Scientist: The starting design is an antibody Fv against the GGDEF domain of CC_0091, an uncharacterized signaling protein from Caulobacter vibrioides.

Target: ESLAVICIDLDHFKEANDQHGHLAGDALLVETARRLQSAVQAPSFAARLGGDEFIVVQIAGGDQPAVAAELAGRLIEMLAAPVPFDGQELAMGSSLGVSLYPDDGRTAEALMANADMALYRAKESGRGVYRFFKR

Starting design: VH: QVQLVQSGAEVKKPGASVKVSCKASGYTFLRYYIHWVRQAPGQGLEWMGRIIPIDGETKYAPRLQDRVTMTRDTSTSTVYMELSSLRSEDTAVYYCARQKISDPREIDVWGQGTTVTVSS VL: DVVMTQSPLSLPVTLGQPASISCKSSQSLLDKKGNNYLNWFQQRPGQSPRRLIYKVSYRASGVPDRFSGSGSGTDFTLKISRVEAEDVGVYYCMQTLEFPWTFGQGTRLEIK

Computed backbone of the complex, before any changes:
């Protein structure tokens, strides 16, 4: 079965906290969790690992990398929509790093580390995009 | 909770070597780089180098690269820094600190420090 | 190596009053993509350093909002709007633009 790990970083989350306060950041996190859960179905799942860190584990019967790329594209679009907060709209967006079992690692830790490296490349590319891990 | 716990203080003679350990807990070890920074008495901070735990790749400060070696043991979530040919100028508190791979160039958590004293 | 220069090196402050620390780099810390690689750390007496500010102006988690950072390029400032007793310690700026990463000399903040 195909398995992908997608590490997700909210573009400018810490800026939102600094400019609009802690409650604004909480609103972004709650809405992010809701959108991520709507985008995946069992056996795939989304999880918050703490703070502003989210992951999606995609378990699918289709061909990788195409199945992961399609999901990553949908997540980018879905998380780009603003979040309403106290009469204003908070800007959001996301950068994603993707690793694929088994080519990018055979343990959860290795897959997450390699997805983190891909995420760093996405952020360096200007944010708002996804990247697959490349050796 | 996230912790970097370092080995205890060391007293060494000039010319000897010291190996300081830094044990990570409370987070996913492979997702963070580990840096080493030292602070001589009454002085500021000096970056010594960093190691990437997943593959062991290192980068060292040019001043120290002939004498410093950083290694890791992923099974125990531990990083080691070894400094050889010790001189009195190497007397310092040595810190490990972590940097999340996905965040550009940001150290967030430091160990408690390890005092190394080099005296004849 | 990028040289980081802090001023003042010693900063006695009356409790409740503002404090300001300058940090200057020998070269611009701004990359071509617009990122500024300047961080601030606090080291309380007898403790390891703690991250206060990253990317010039972003407060780390758990840092009170009386701390703020500003600046760009080569000139950076850390401000404390109202100094409290717990703020005593040494403050360091650090550049992470290029290896070796380098720190300022430190600014010792003390209550008068």
């Amino acid at each position: 079965e195909s398995l992908a790990v997608i590490c997700i970083d909210l573009d400018h989350f810490k800026e939102a906290n600094d400019q609009h306060g802690h409650l604004a950041g909480d609103a972004l996190l709650v809405e992010t969790a809701r959108r991520l859960q709507s985008a995946v179905q069992a056996p795939s799942f989304a999880a918050r690992l703490g703070g502003d860190e989210f992951i999606v584990v995609q378990i699918a019967g289709g061909d990788q990398p195409a199945v992961a790329a399609e999901l990553a594209g949908r997540l980018i679009e879905m998380l780009a929509a603003p979040v309403p907060f106290d009469g204003q709209e908070l800007a959001m967006g996301s950068s994603l790093g993707v690793s694929l079992y088994p080519d990018d690692g055979r343990t959860a830790e290795a897959l997450m580390a390699n997805a983190d490296m891909a995420l760093y490349r996405a952020k360096e590319s200007g944010r708002g995009v996804y990247r697959f891990f490349k050796r | 909770q996230v912790q970097l716990v370092q080995s205890g203080a060391e007293v060494k003679k000039p010319g000897a070597s010291v190996k300081v350990s830094c044990k990570a807990s409370g987070y996913t070890f492979l997702r963070y780089y580990i840096h080493w920074v030292r602070q001589a008495p009454g002085q500021g901070l000096e970056w010594m180098g960093r190691i990437i735990p997943i593959d062991g790749e290192t980068k060292y400060a040019p001043r120290l690269q002939d004498r410093v070696t950083m290694t890791r043991d992923t099974s125990t979530s531990t990083v080691y820094m070894e400094l050889s040919s010790l001189r009195s100028e190497d007397t310092a508190v040595y810190y490990c600190a972590r940097q999340k791979i996905s965040d550009p160039r940001e150290i967030d958590v430091w160990g408690q420090g390890t005092t190394v004293t080099v005296s004849s | 190596d990028v040289v980081m220069t802090q001023s003042p090196l010693s900063l006695p402050v009356t409790l409740g009053q503002p404090a300001s620390i300058s940090c200057k780099s020998s070269q611009s810390l701004l990359d071509k993509k617009g990122n500024n690689y300047l961080n601030w750390f606090q080291q309380r007496p007898g403790q390891s350093p703690r991250r206060l500010i990253y990317k010039v102006s972003y407060r780390a988690s758990g840092v009170p909002d009386r701390f703020s950072g500003s600046g760009s390029g080569t000139d950076f400032t850390l401000k404390i709007s109202r100094v409290e007793a717990e703020d005593v310690g040494v403050y360091y700026c650090m550049q992470t633009l290029e290896f070796p990463w380098t720190f300022g000399q430190g600014t010792r903040l003390e209550i008068k």

How does it sit?

Colleague: Every structure and binding effect here is predicted rather than measured. H: and L: mark the heavy and light chains, target residues have no prefix, and numbering runs sequentially along each chain.

In CDR-H1, H:T28 and H:L30 rest against E109, while H:R31 forms salt bridges with E53 and D116. CDR-H3 lies along the helical stretch from D116 to K123, pairing H:K100 with E53 and H:D103 with K123. The light chain reaches E124, K14 and E15.

Scientist: What do H:R105→H and L:Y58→N do to binding?

Colleague: They weaken predicted binding. In the parent, meaning the best design so far, H:R105 grazes Y120 and L:Y58 lies against K14 and E15. Asparagine offers less surface than that ring, but the mutant has no reliable pose to show which swap matters.

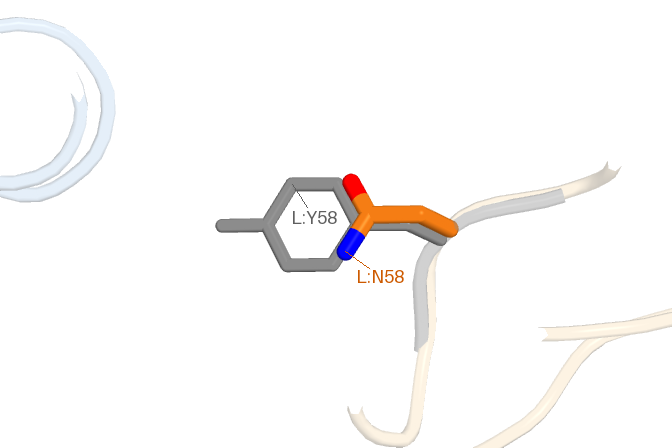
L:Y58→N, with the parent overlaid on the new pose and no target residue near enough to draw; close-ups show old side chains gray, new ones orange and target residues blue. These views use one predicted model apiece and draw its polar contacts as dashes; the text goes by what most predictions agree on, which may be fewer bonds.

Scientist: Do H:I101→E and L:K55→Q hurt binding?

Colleague: Yes, they are predicted to. H:I101 sits against D116 and M117, so glutamate could put one acid beside another. That may outweigh removing the positive L:K55 from near R127, though the new contacts are uncertain.

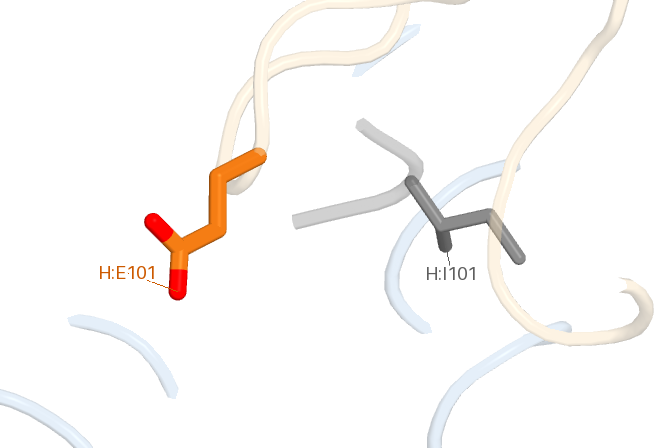
H:I101→E, parent overlaid on the new pose, with no target residue in drawing range.

Scientist: Do H:R31→F and L:K33→Y weaken or strengthen the grip?

Colleague: They weaken the modelled grip. Neutral rings cannot replace the salt bridges from H:R31 to E53 and D116, or from L:K33 to E124, which may be why no dependable pose emerges.

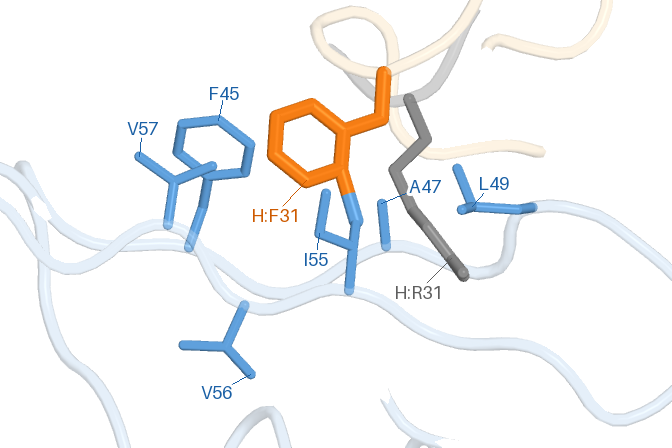
H:R31→F, parent overlaid on the new pose, with target F45, L49 and V57.

Scientist: How would a mutant with H:P104→F and L:R59→Y fare?

Colleague: It is expected to do worse than the parent. H:P104 rests on Y120, and L:R59 only brushes D18. Phenylalanine might crowd Y120 or reshape the loop, but the pose is too uncertain to tell.

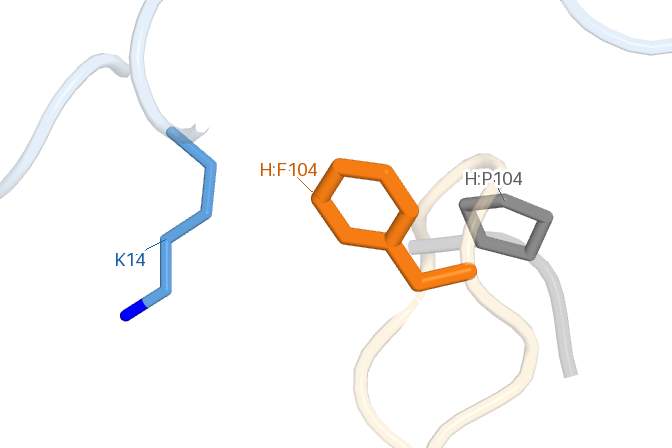
H:P104→F, parent overlaid on the new pose, with target K14.

Scientist: Do H:L30→V and L:N35→Y cost us anything?

Colleague: Yes, predicted binding drops. H:L30 leans on E109, and L:N35 just reaches R127. Valine may be too short or tyrosine too bulky; without a trustworthy pose, both remain guesses.

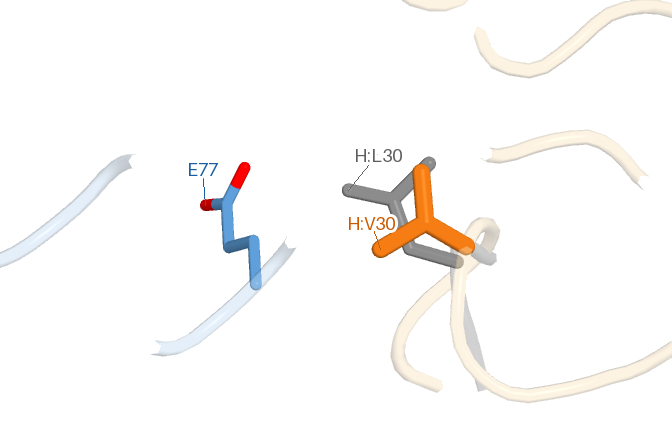
H:L30→V, parent overlaid on the new pose, with target E77.

Scientist: What is the expected affinity change for H:D103→M with L:Y58→K?

Colleague: A decrease. Methionine removes an acid near D9 but also forfeits the salt bridge to K123. Lysine replaces the ring beside K14 with a potentially repulsive charge. The mutant's own contacts are unresolved.

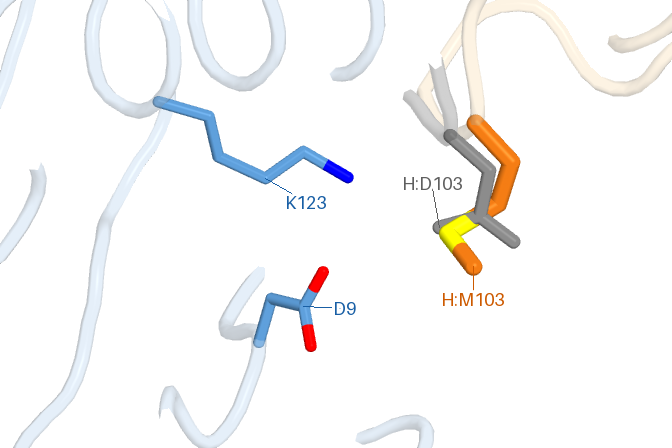
H:D103→M with target D9 and K123.

Scientist: What do H:D55→N and L:K33→N do to binding?

Colleague: They greatly strengthen predicted binding, and this mutant becomes the parent. L:N33 keeps the hydrogen bond to the E124 backbone while giving up lysine's salt bridge and packing. Position H:55 makes no lasting contact either way, and H:R105 gains a hydrogen bond to Y120. These contacts don't explain so large a gain or show which swap supplies it.

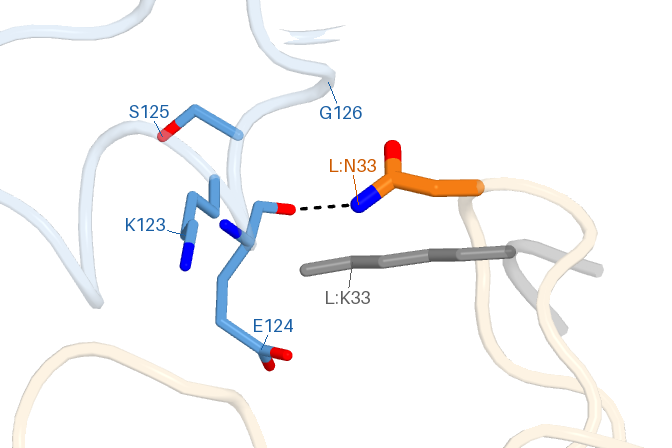
L:K33→N with target K123, E124, S125 and G126.

Scientist: Do H:R31→Y and L:K55→S hurt binding?

Colleague: Yes, the predicted loss is large, and the pose becomes unreliable. Serine removes a like charge near R127, but tyrosine cannot pair charges with E53 and D116 as arginine does. That seems the likelier cause.

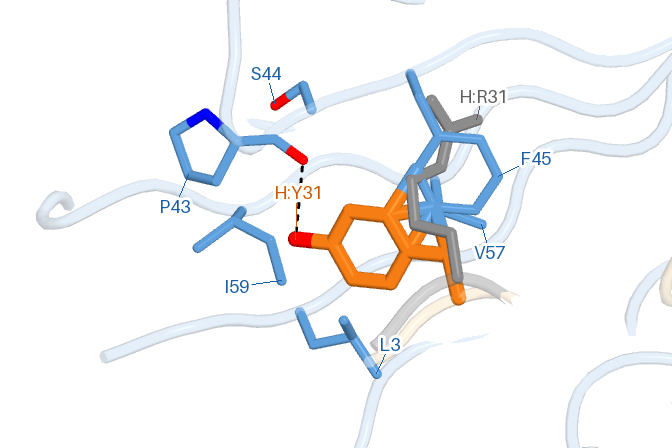
H:R31→Y, parent overlaid on the new pose, with target P43, F45 and V57.

Scientist: Do H:R31→T and H:Y33→W loosen or tighten the grip?

Colleague: They loosen the computed grip sharply. Threonine has neither the reach nor the charge for E53 and D116, and tryptophan adds bulk where H:Y33 skims M117. The mutant cannot be placed with confidence.

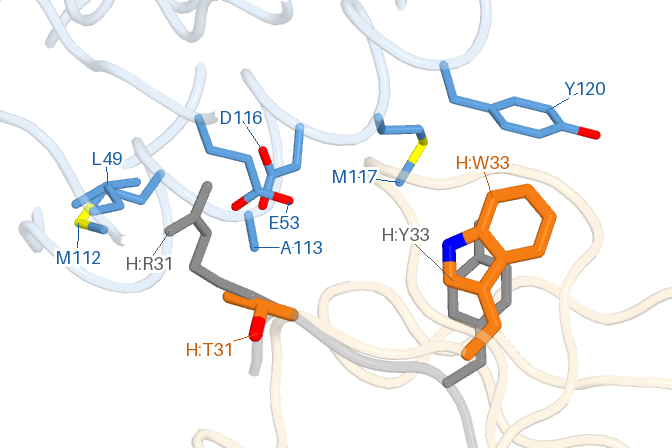
H:R31→T and H:Y33→W with target E53, D116 and M117.

Scientist: Were the binder to carry H:T28→S and H:R105→H, how would it fare?

Colleague: Slightly better in the predictions, so both swaps are kept. H:S28 hydrogen-bonds to E109 where threonine only packed, and the H:F29 backbone gains a bond to E109 too. That may offset the trade at H:105, where arginine's hydrogen bond to Y120 and salt bridge to E124 give way to a faint touch on Y120.

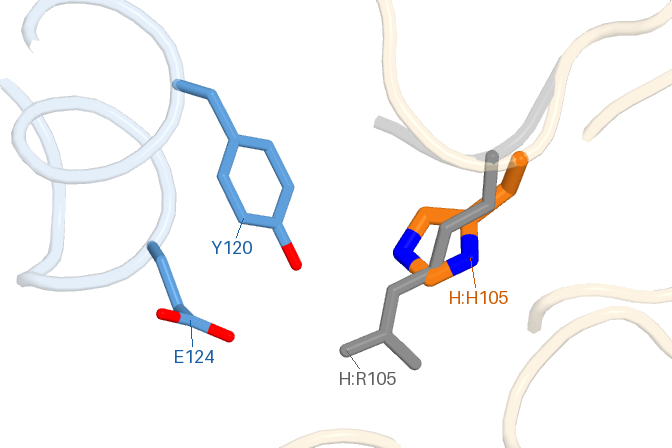
H:R105→H with target Y120 and E124.

Scientist: Do H:Q99→S and H:P104→M cost any binding?

Colleague: No, predicted binding improves, making this the parent. Neither residue at H:99 holds a target contact, and methionine lies against Y120 as proline did. A flexible side chain may fit that ring better than proline or the earlier phenylalanine, or serine may help the loop settle. The contacts don't decide it.

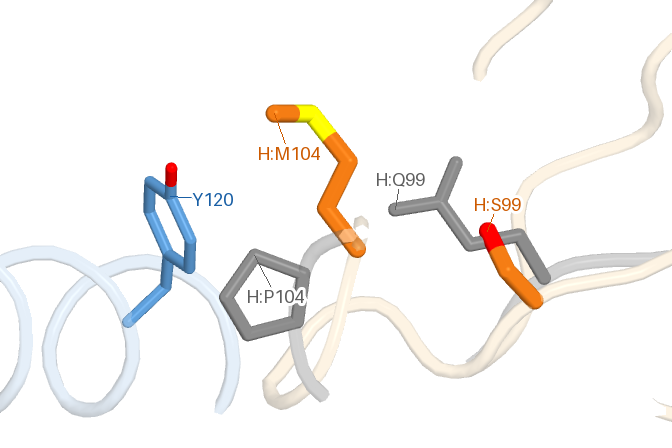
H:P104→M and H:Q99→S with target Y120.

Scientist: What affinity change is expected for H:L30→R with H:H105→V?

Colleague: A large decrease. The binder takes a different pose, in which H:R30 leaves leucine's partner E109 to contact E53, D116 and Y120. Valine loses histidine's hydrogen bond to Y120. A second arginine may draw CDR-H1 toward the acidic patch, making a new salt bridge with D116 at the expense of the overall fit.

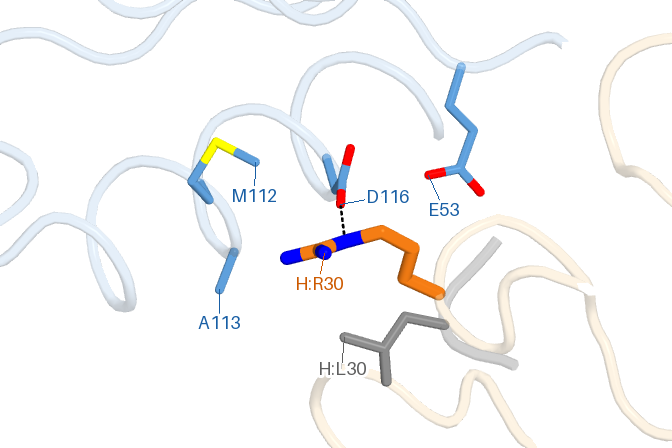
H:L30→R, parent overlaid on the new pose, with target E53, M112, A113 and D116.

Scientist: What do H:I101→W and H:E106→V do to binding?

Colleague: They severely weaken predicted binding. Tryptophan may not fit isoleucine's place against D116 and M117, and valine cannot keep the salt bridge from H:E106 to K14. No convincing pose is available to separate these effects.

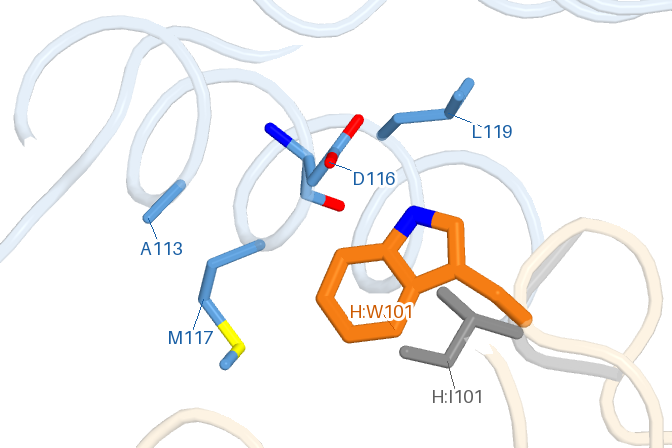
H:I101→W, parent overlaid on the new pose, with target A113, D116, M117 and L119.

Scientist: Do H:I54→S and L:K55→W hurt binding?

Colleague: No, computed binding is essentially unchanged, and the parent stays. Isoleucine's packing against A110 and A113 becomes a glancing contact with A113 and M117, and H:R31 loses touch with A113. Tryptophan makes no stable contact but removes a positive charge near K14 and R127, so a loss and a gain may cancel.

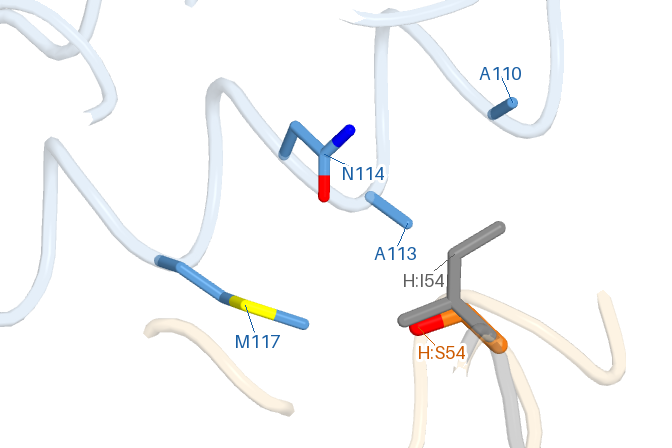
H:I54→S with target A110, A113, N114 and M117.

Scientist: Do H:R31→M and L:Y54→Q weaken or strengthen the grip?

Colleague: They weaken the predicted grip greatly, leaving the pose in doubt. Methionine might mimic arginine's packing against M112 and A113, but not its salt bridges. Glutamine also removes a framework ring from beside K14, so the blame may be shared.

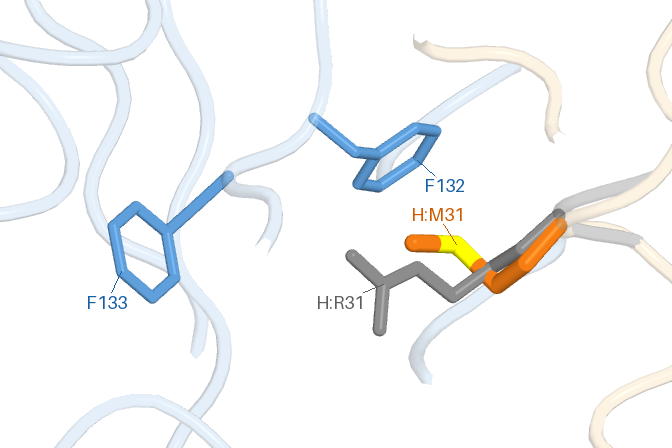
H:R31→M, parent overlaid on the new pose, with target F132 and F133.

Scientist: How would H:F29→W with H:S102→Y compare with the parent?

Colleague: It is predicted to be far worse. H:W29 keeps the backbone bond to E109. H:Y102 still meets D116 and L119 and adds E53 and Y120, but loses serine's backbone hydrogen bond to K123. Elsewhere, H:I52 gains M117 and L:Y58 gains E15, while the bonds from H:S28 to E109 and H:H105 to Y120 disappear. The larger rings may nudge the loops out of place.

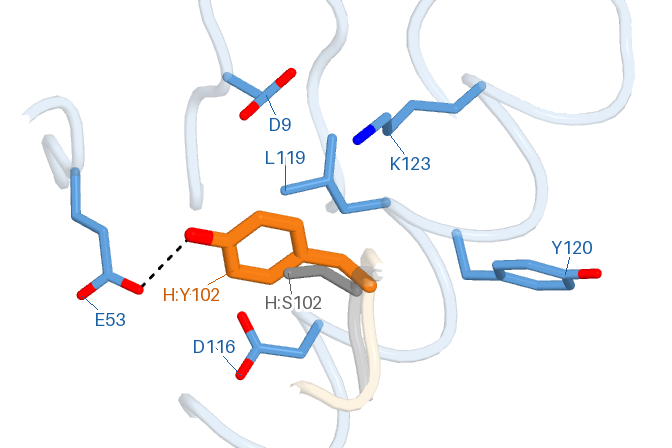
H:S102→Y with target E53, D116, L119, Y120 and K123.

Scientist: Do H:I54→V and L:N35→D cost us anything?

Colleague: No, they gain predicted binding, and both carry forward. Valine preserves the packing against A110 and A113. Aspartate forms a salt bridge with R127 where asparagine had no steady partner, a plausible source of the gain, though not tested alone. H:L30 also reaches A110, and L:N33 bonds to the K123 backbone.

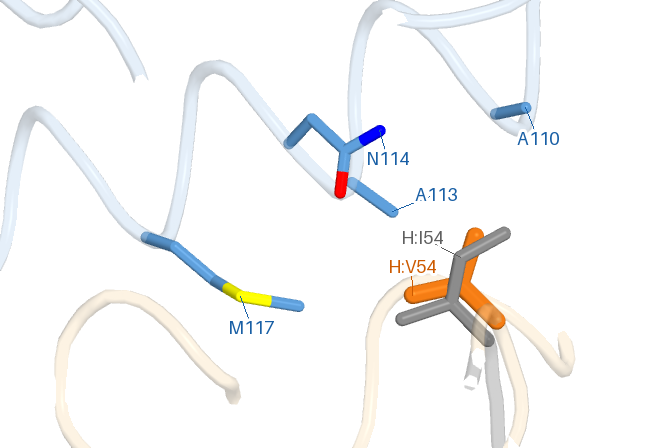
H:I54→V with target A110, A113, N114 and M117.

Scientist: What is the expected affinity change for H:V54→S with H:H105→F?

Colleague: A large decrease. Serine gives up valine's packing and only grazes A113 and M117, while phenylalanine touches Y120 without histidine's hydrogen bond. H:S28, H:F29 and H:L30 lose their hydrogen bonds to E109, although H:K100 gains packing against E53 and L:Y58 a bond to E15. Serine at H:54 was tolerated alongside L:K55→W, so it cannot simply take the blame.

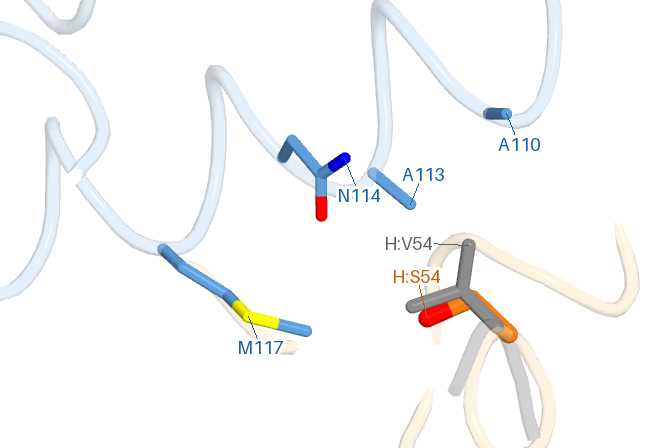
H:V54→S with target A110, A113, N114 and M117.

Scientist: Which design comes out best overall?

Colleague: The one carrying H:T28→S, H:I54→V, H:D55→N, H:Q99→S, H:P104→M, H:R105→H, L:K33→N and L:N35→D. It is predicted to bind far better than the start, with a confidently modelled interface.

Final design: VH: QVQLVQSGAEVKKPGASVKVSCKASGYSFLRYYIHWVRQAPGQGLEWMGRIIPVNGETKYAPRLQDRVTMTRDTSTSTVYMELSSLRSEDTAVYYCARSKISDMHEIDVWGQGTTVTVSS VL: DVVMTQSPLSLPVTLGQPASISCKSSQSLLDKNGDNYLNWFQQRPGQSPRRLIYKVSYRASGVPDRFSGSGSGTDFTLKISRVEAEDVGVYYCMQTLEFPWTFGQGTRLEIK

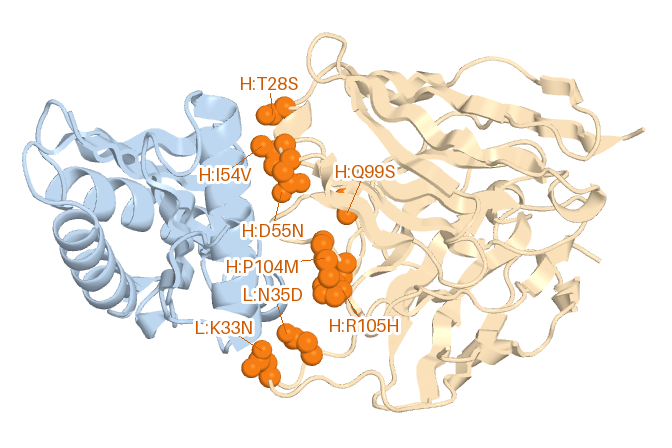
The whole final complex, target pale blue and binder pale orange, with side chains that differ from the start as orange spheres.

Scientist: So what does this target want from a binder?

Colleague: The predictions favor matched charges: H:R31 against E53 and D116, H:K100 against E53, H:D103 against K123 and L:D35 against R127. They favor hydrogen bonds to E109 from H:S28 and the neighboring backbone, to Y120 from H:H105, and to the K123 and E124 backbone from L:N33. Along the helical face, they prefer nonaromatic hydrophobic side chains at H:L30, H:V54, H:I101 and H:M104, with a small serine at H:102.

Because the swaps come in pairs, each single-position lesson is an inference. Still, every mutant that replaces H:R31 is predicted to bind worse. The predictions also argue against arginine at H:30, an acid at H:101, and large rings at H:101, H:102 or H:104. New contacts appear to be worth little when they loosen the hold of CDR-H1 on E109.